Biochemist: Our target is the ribosomal silencing factor RsfS, a protein that keeps ribosomes idle by blocking the joining of their subunits. The binder is a 66-residue minibinder. Here are the two chains.

Target, RsfS: MESLQFAKLISELTKIKKAYNIKIIDLKNVSNIADYFVICSADSDRQVKAIADEVDKNLIERGIKCFHREGYETLNWIIMDYFDVVLHIFRAESRNYYNLEKLWGDAPTINIPDN

Binder, starting design: SEEEREEEREKLYPFIAKLLFILAGLVDALEEADEDDEELKEFLREAIREIKEYIEETFKEARRLQ

Co-folded model of the target and the binder:
Amino acid sequence: MESLQFAKLISELTKIKKAYNIKIIDLKNVSNIADYFVICSADSDRQVKAIADEVDKNLIERGIKCFHREGYETLNWIIMDYFDVVLHIFRAESRNYYNLEKLWGDAPTINIPDN
Amino acid sequence: SEEEREEEREKLYPFIAKLLFILAGLVDALEEADEDDEELKEFLREAIREIKEYIEETFKEARRLQ
Repeated sequence: MESLQFAKLISELTKIKKAYNIKIIDLKNVSNIADYFVICSADSDRQVKAIADEVDKNLIERGIKCFHREGYETLNWIIMDYFDVVLHIFRAESRNYYNLEKLWGDAPTINIPDN
Repeated sequence: SEEEREEEREKLYPFIAKLLFILAGLVDALEEADEDDEELKEFLREAIREIKEYIEETFKEARRLQ
């Protein structure tokens, strides 16, 4: 699966548990971390966990395993590393402090509609 | 050993999160810097560049330890 298609799939999977303010950051020309970051917001610890679990479950069913998941114990900010794409799930308050799209301000972004 | 590699990997991802937090602070400082203070702004730009490179290297190392 091409990395943009993969980023878009992950974005759609986050919507199953009502992630919002979903953005894809295109890092291909500005960093070698990944091709894309996918960034989304949730309003509670329970919702953050539900989004992460749903994405993990759906991708496992497709034969795709997360290399590493960080932040699952605190649920303020979860990182799920899929190599070409890194998913960031934030509590809304934490997202405002980091504003990851600003950190690579020269990277193109794609806003994913809620529906 | 596989156990040693896993332990190192488990340490590097929390460290990546801390580096991203530091980077956010540097970017905020650059935005808040006085327009006339080019010395501070240049320092912050270099620090931001160095932290980004360190984040890249840390991701690479964490993934190599699979």

How does the starting design sit?

Structural biologist: Two binder helices lie against the target. On helix 1, Tyr13 packs on the target's His68, Glu70 and Asp81, Leu20 on Trp77 and Trp104, and Leu23 and Val27 on Leu103, while Asp28 and Glu31 pair with Lys102. On helix 2, Ile55, Glu56 and Phe59 surround the target's Ile33, and Arg63 forms a salt bridge with Asp81. Nothing here has been tested at the bench: the structures are computed, and each effect is called from how a structure prediction model scores the interface. Whether any of these designs really binds is unknown.

Biochemist: Take R5K + L20M, both on helix 1. Does the pair hurt or help predicted binding?

Structural biologist: It helps, by prediction, so this variant becomes the baseline. Residue 5 has no steady target contact before or after. Met20 keeps Leu20's packing on the target's Trp77 but loses Trp104. The contacts don't explain the gain, and the two mutations aren't separated.

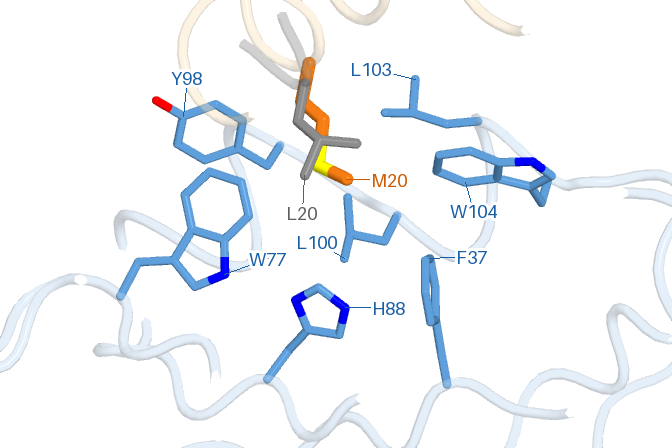
Close-up of L20M, with the old side chain in gray, the new one in orange and target residues, including Trp77 and Trp104, in blue. These views use one predicted model apiece and draw its polar contacts as dashes; the text counts only contacts that most of the models share.

Biochemist: Next, E10L + F21L + L23F, three changes along helix 1. Is binding gained or reduced?

Structural biologist: Reduced, and the predicted loss is large; the baseline stays. Before, Glu10 only grazes the target's His68, Phe21 packs on Tyr97 and Tyr98, and Leu23 packs on Leu103. For the variant, the model finds no placement it trusts, so there are no new contacts to compare and no single mutation to blame.

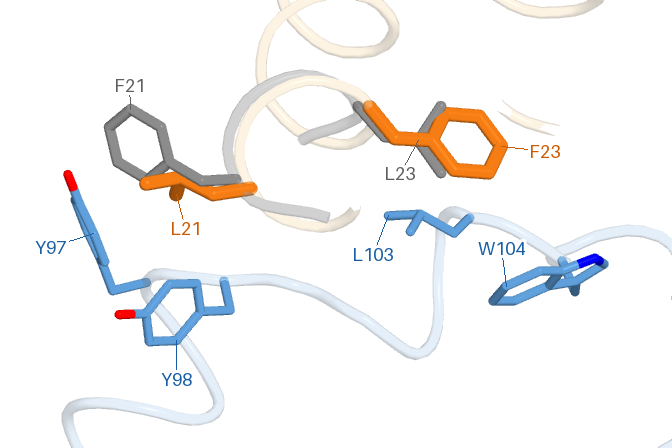
Close-up of F21L and L23F near the target's Tyr97, Tyr98, Leu103 and Trp104.

Biochemist: Suppose M20Y were introduced alone, in the middle of helix 1. What would happen to binding?

Structural biologist: It would probably weaken, so the baseline is kept. Oddly, Tyr20 touches more of the target than Met20 does: it keeps Trp77, adds Tyr98, Leu100, Leu103 and Trp104, and hydrogen-bonds to Trp104. The contact list therefore doesn't explain the loss. It does show that more contacts need not mean a better prediction.

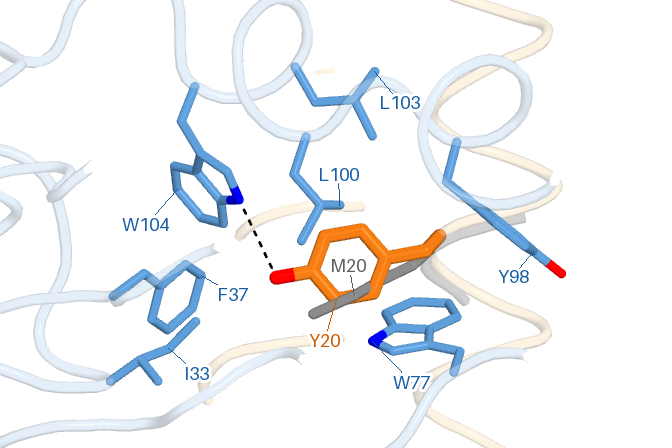
Close-up of M20Y among the target's Trp77, Tyr98, Leu100, Leu103 and Trp104.

Biochemist: Is F21T + L23V + R63K, two mutations on helix 1 and one on helix 2, likely to strengthen binding?

Structural biologist: No, it probably weakens it, and by a lot; the baseline stands. Thr21 trades packing on the target's two tyrosines for a hydrogen bond to Tyr98. Val23 still reaches Leu103. Lys63 keeps the salt bridge with Asp81 and the hydrogen bonds to the backbone of Ile33 and Phe83, but loses Phe67. The smaller side chains at 21 and 23 may cover less surface, though the three effects can't be separated.

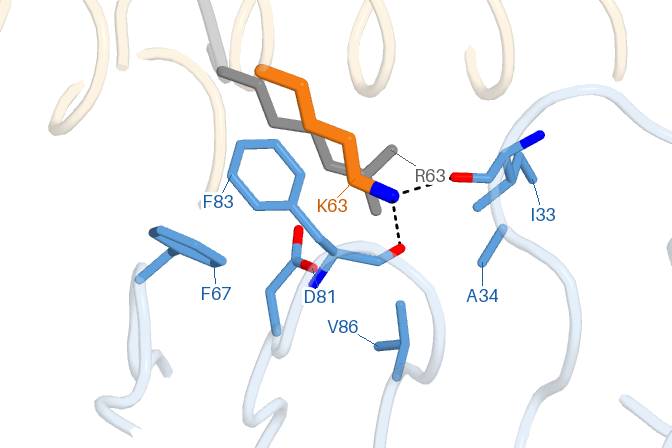
Close-up of R63K beside the target's Phe67, Asp81 and Phe83.

Biochemist: What is the expected outcome of F21Y + E56D, one mutation on each helix?

Structural biologist: Probably diminished binding, so neither is carried forward. Tyr21 keeps its packing on the target's Tyr97 and Tyr98 and gains a hydrogen bond to Tyr97. Asp56 keeps the hydrogen bond to Ser31 and adds one to the backbone of Asn32, but packs only on Ile33, where Glu56 also covers Ser31 and Asn32. Aspartate's shorter side chain may be part of the reason.

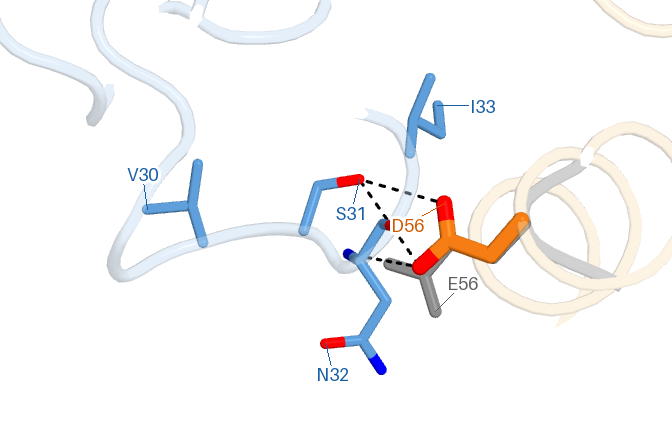
Close-up of E56D by the target's Ser31, Asn32 and Ile33.

Biochemist: F21E + V27M puts a charge at one helix 1 position and a longer apolar side chain at another. Hurt or help?

Structural biologist: The prediction is that it hurts; the baseline is unchanged. Glu21 still packs on the target's Tyr97 and Tyr98 and hydrogen-bonds to Tyr97, and Met27 keeps Val27's contacts with Lys102 and Leu103. The losses are elsewhere: Glu31 no longer packs on Lys102, nor Lys52 on Trp104. Which mutation causes them is unclear.

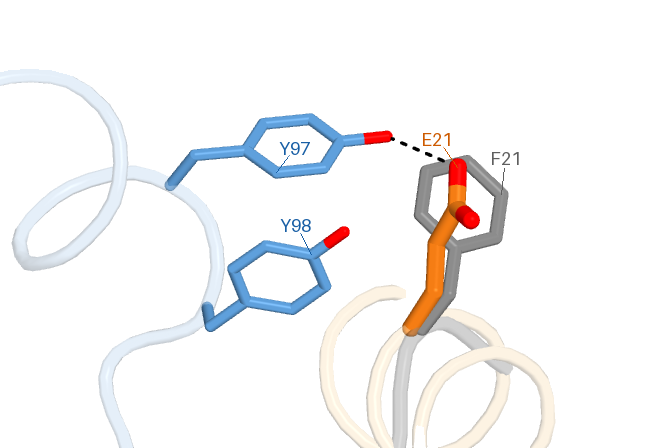
Close-up of F21E facing the target's Tyr97 and Tyr98.

Biochemist: Now R63Q by itself, toward the end of helix 2. Is binding gained or reduced?

Structural biologist: Reduced, with a large predicted drop, and the baseline holds. Arg63 has many roles: a salt bridge with the target's Asp81, hydrogen bonds to the backbone of Ile33 and Phe83, and packing on Phe67 and Phe83. With Gln63 the model no longer gives a dependable pose. Glutamine is neutral and can't form that salt bridge, which is a likely reason.

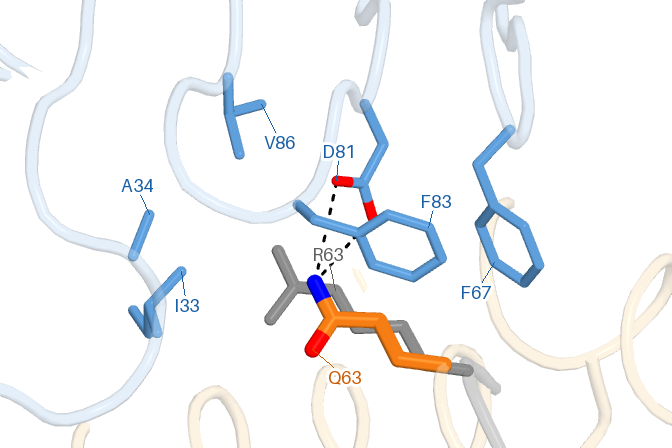
Close-up of R63Q near the target's Ile33, Phe67, Asp81 and Phe83.

Biochemist: Suppose V27E were introduced alone on helix 1. What then?

Structural biologist: Binding would probably weaken, so Val27 stays in the baseline. Glu27 still packs on the target's Leu103 but loses Lys102. Glu31 also stops packing on Lys102, and Lys52 on Trp104. A charged side chain is probably a poor partner for apolar Leu103.

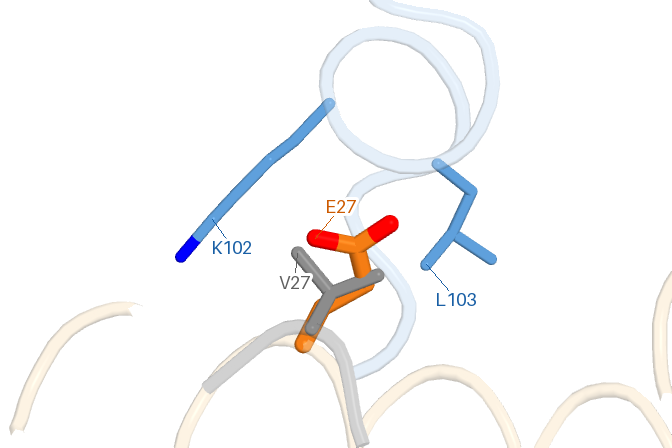
Close-up of V27E against the target's Lys102 and Leu103.

Biochemist: Is L23M, another single mutation on helix 1, likely to strengthen binding?

Structural biologist: No, it probably weakens it, and the baseline keeps Leu23. Met23 still packs on the target's Leu103. The one listed loss is indirect, Lys52 coming off Trp104. Both side chains are apolar, so the contacts give only a thin explanation.

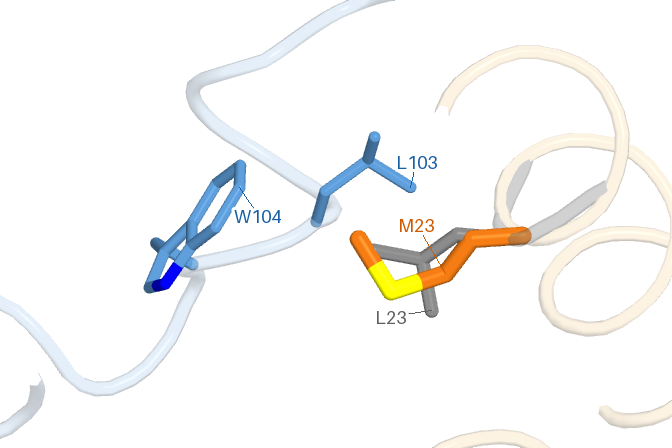
Close-up of L23M with the target's Leu103 and Trp104.

Biochemist: What is the expected outcome of A17M, also alone, one turn after Tyr13 on helix 1?

Structural biologist: Probably improved binding, by a wide margin, so Met17 joins the baseline. Ala17 makes only marginal contact with the target's Trp77 and Tyr98. Met17 packs on Glu70, Trp77 and Ile79, and Ile55 now packs on Ile33 as well. The likely reason is size: a larger apolar side chain covers surface that alanine leaves open.

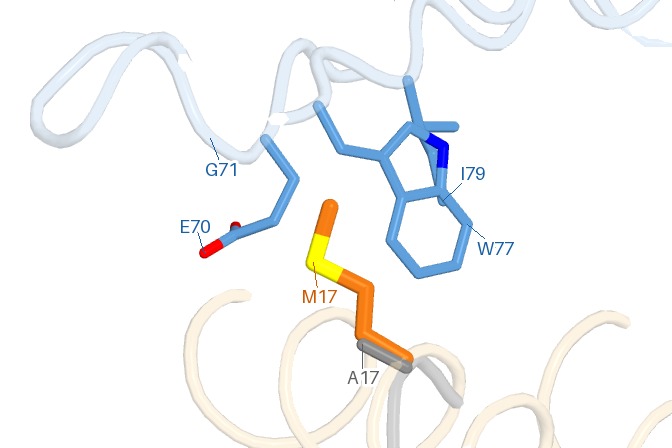
Close-up of A17M over the target's Glu70, Trp77 and Ile79.

Biochemist: With Met17 in place, does A24P + E56R hurt or help?

Structural biologist: It is predicted to hurt; the baseline remains. Pro24 packs on the target's Tyr97 and Tyr98, which Ala24 only brushes. Arg56 loses Glu56's hydrogen bond to Ser31, keeping only the packing on Asn32 and Ile33. Phe59 gains Val86, but Glu31 loses Lys102 and Ile55 loses Ile33. Reversing the charge at 56 may contribute, but the pair isn't separated.

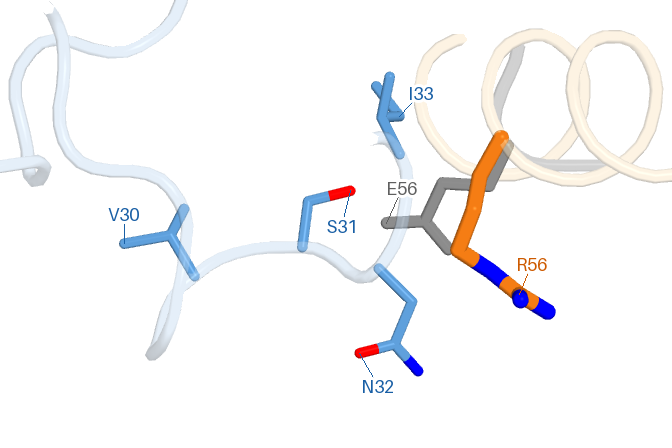
Close-up of E56R near the target's Ser31, Asn32 and Ile33.

Biochemist: F21R + R63W adds an arginine on helix 1 and removes one from helix 2. Is binding gained or reduced?

Structural biologist: Reduced, and heavily, according to the model, so the baseline stays. Arg21 still packs on the target's Tyr97 and Tyr98. Trp63 packs on Ile33, Phe67 and Phe83 and hydrogen-bonds to Asp81, but the salt bridge and the hydrogen bonds to the target's backbone are gone. A neutral ring probably can't stand in for arginine's charge, though Arg21 may also matter.

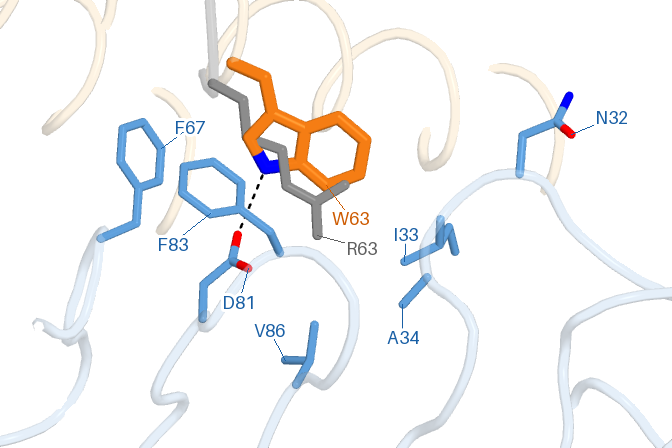
Close-up of R63W among the target's Ile33, Phe67, Asp81 and Phe83.

Biochemist: Suppose R9H + M17F were introduced, both on helix 1. What would happen?

Structural biologist: Binding would probably weaken, so Arg9 and Met17 are kept. His9 leaves the target's Phe67 to pack on and hydrogen-bond with His68. Phe17 keeps all of Met17's contacts and adds Gly71. Nothing in those contacts accounts for the loss.

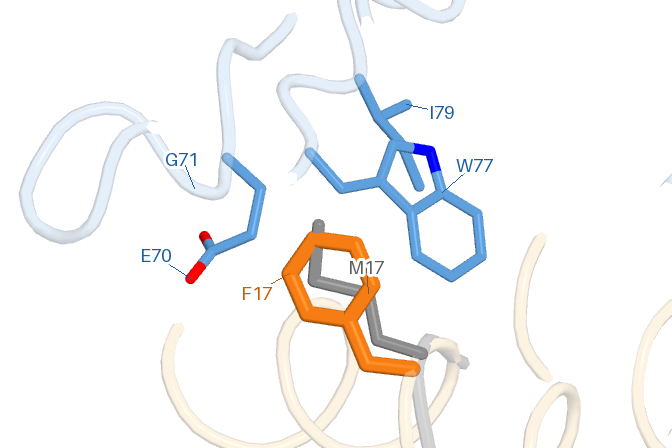
Close-up of M17F by the target's Glu70, Gly71, Trp77 and Ile79.

Biochemist: Is M20V + I55A, which trims one side chain on each helix, likely to strengthen binding?

Structural biologist: No, it probably weakens it, and the baseline is retained. Val20 still packs on the target's Trp77, but Ala55 loses Ile33. Glu56 gains a hydrogen bond to Trp104 and Phe59 gains Asp81 and Val86, while Tyr13 loses Asp81 and Val27 loses Leu103. Smaller apolar side chains probably bury less surface.

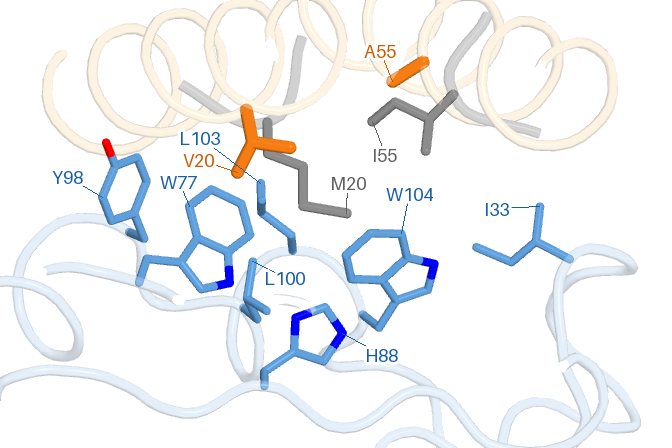
Close-up of M20V and I55A with the target's Ile33, Trp77 and Trp104.

Biochemist: What should we expect of P14N + F21G + Q66R, two mutations on helix 1 and one in the tail?

Structural biologist: Probably improved binding, so all three enter the baseline. Asn14 keeps Pro14's packing on the target's Glu70 and adds a hydrogen bond to it. Arg66 packs on Phe83 as well as Phe67. Gly21 gives up nearly all of Phe21's contact with Tyr97 and Tyr98. The new contacts at 14 and 66 may outweigh that loss, but no variant tests them singly.

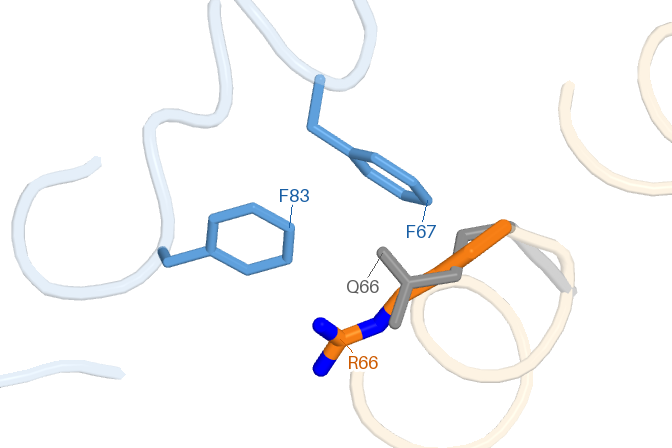
Close-up of Q66R beside the target's Phe67 and Phe83.

Biochemist: Does L23K + D28F + F59A hurt or help?

Structural biologist: It hurts, severely by prediction, and the baseline is untouched. Lys23 still packs on the target's Leu103 and Ala59 on Ile33, while Phe28 finds no lasting contact. Val27 loses Leu103, Lys52 loses its hydrogen bond to the backbone of Leu103, and Glu56 loses Asn32. A charge facing Leu103 may be one cause among three.

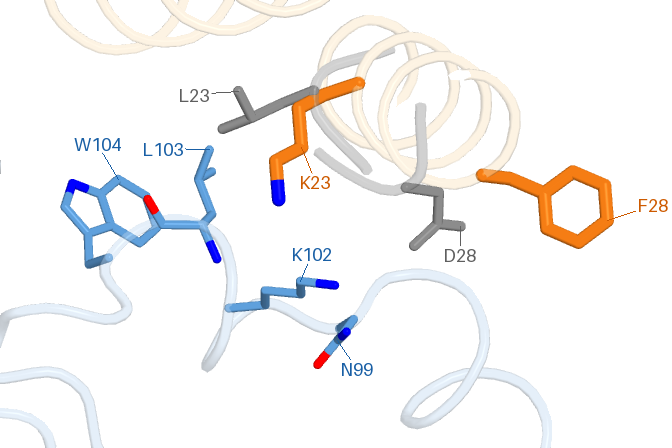
Close-up of L23K and D28F near the target's Lys102, Leu103 and Trp104.

Biochemist: And E6F + E31D + R63F: is binding gained or reduced?

Structural biologist: Reduced, again by a large predicted margin, so the baseline stands. Phe6 now packs on the target's His68, but the shorter Asp31 loses the salt bridge with Lys102. Phe63 packs only on Ile33, without Arg63's other contacts. Arg66 picks up a salt bridge with Asp81, evidently not enough to compensate. Losing the charge at 63 is a probable factor, not an isolated one.

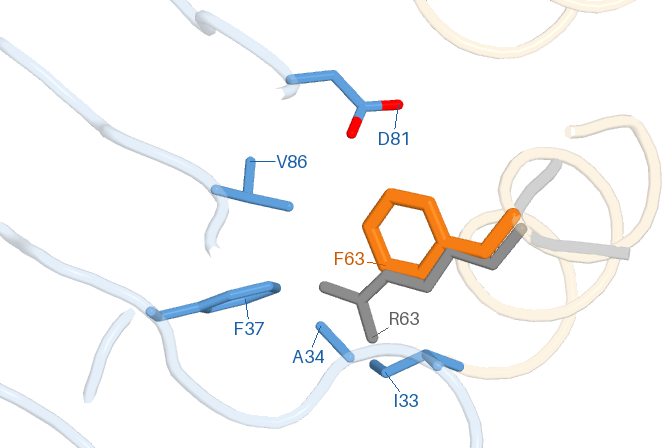
Close-up of R63F, the old binder laid onto the new pose, with the target's Ile33, Asp81 and Val86.

Biochemist: So which design comes out best?

Structural biologist: The baseline carrying R5K, P14N, A17M, L20M, F21G and Q66R. It is predicted to bind far better than the starting design, and the model is confident of its interface.

Binder, final design: SEEEKEEEREKLYNFIMKLMGILAGLVDALEEADEDDEELKEFLREAIREIKEYIEETFKEARRLR

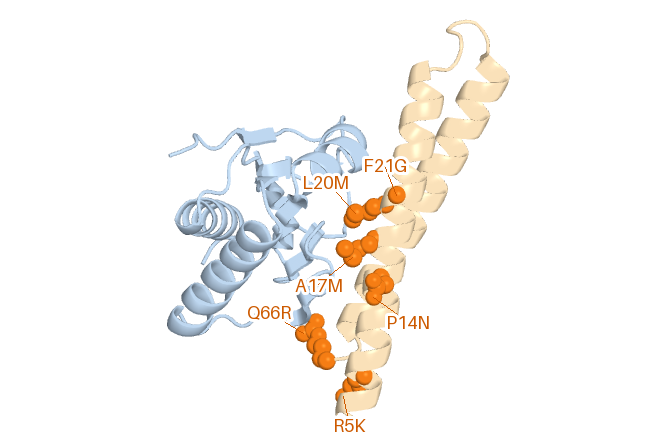
The whole final complex, target in pale blue and binder in pale orange, with side chains that differ from the start as orange spheres.

Biochemist: What does this target want from a binder?

Structural biologist: The predictions favor a long, positively charged arginine at 63, reaching the target's Asp81, Phe67, Phe83 and the backbone of Ile33. Glutamine alone is predicted to be very costly there, and lysine, tryptophan and phenylalanine all appear in variants that fare badly. They also favor a sizeable, apolar methionine at 17, over Trp77 and Ile79; this is the clearest single gain.

Around Leu103, they favor leucine at 23 and valine at 27, and a glutamate at 27 is best avoided. Methionine suits position 20, where tyrosine does worse despite touching more. Keeping Glu31 near Lys102, Lys52 by Leu103 and Trp104, and Ile55, Glu56 and Phe59 around Ile33 looks prudent, but changes there were only tried in combination.

Position 21 stays open: glycine sits in the best design, yet it arrived with Asn14 and Arg66, so none of the three can claim the credit. Above all, avoid giving up Arg63, and don't judge a mutation by its number of contacts alone.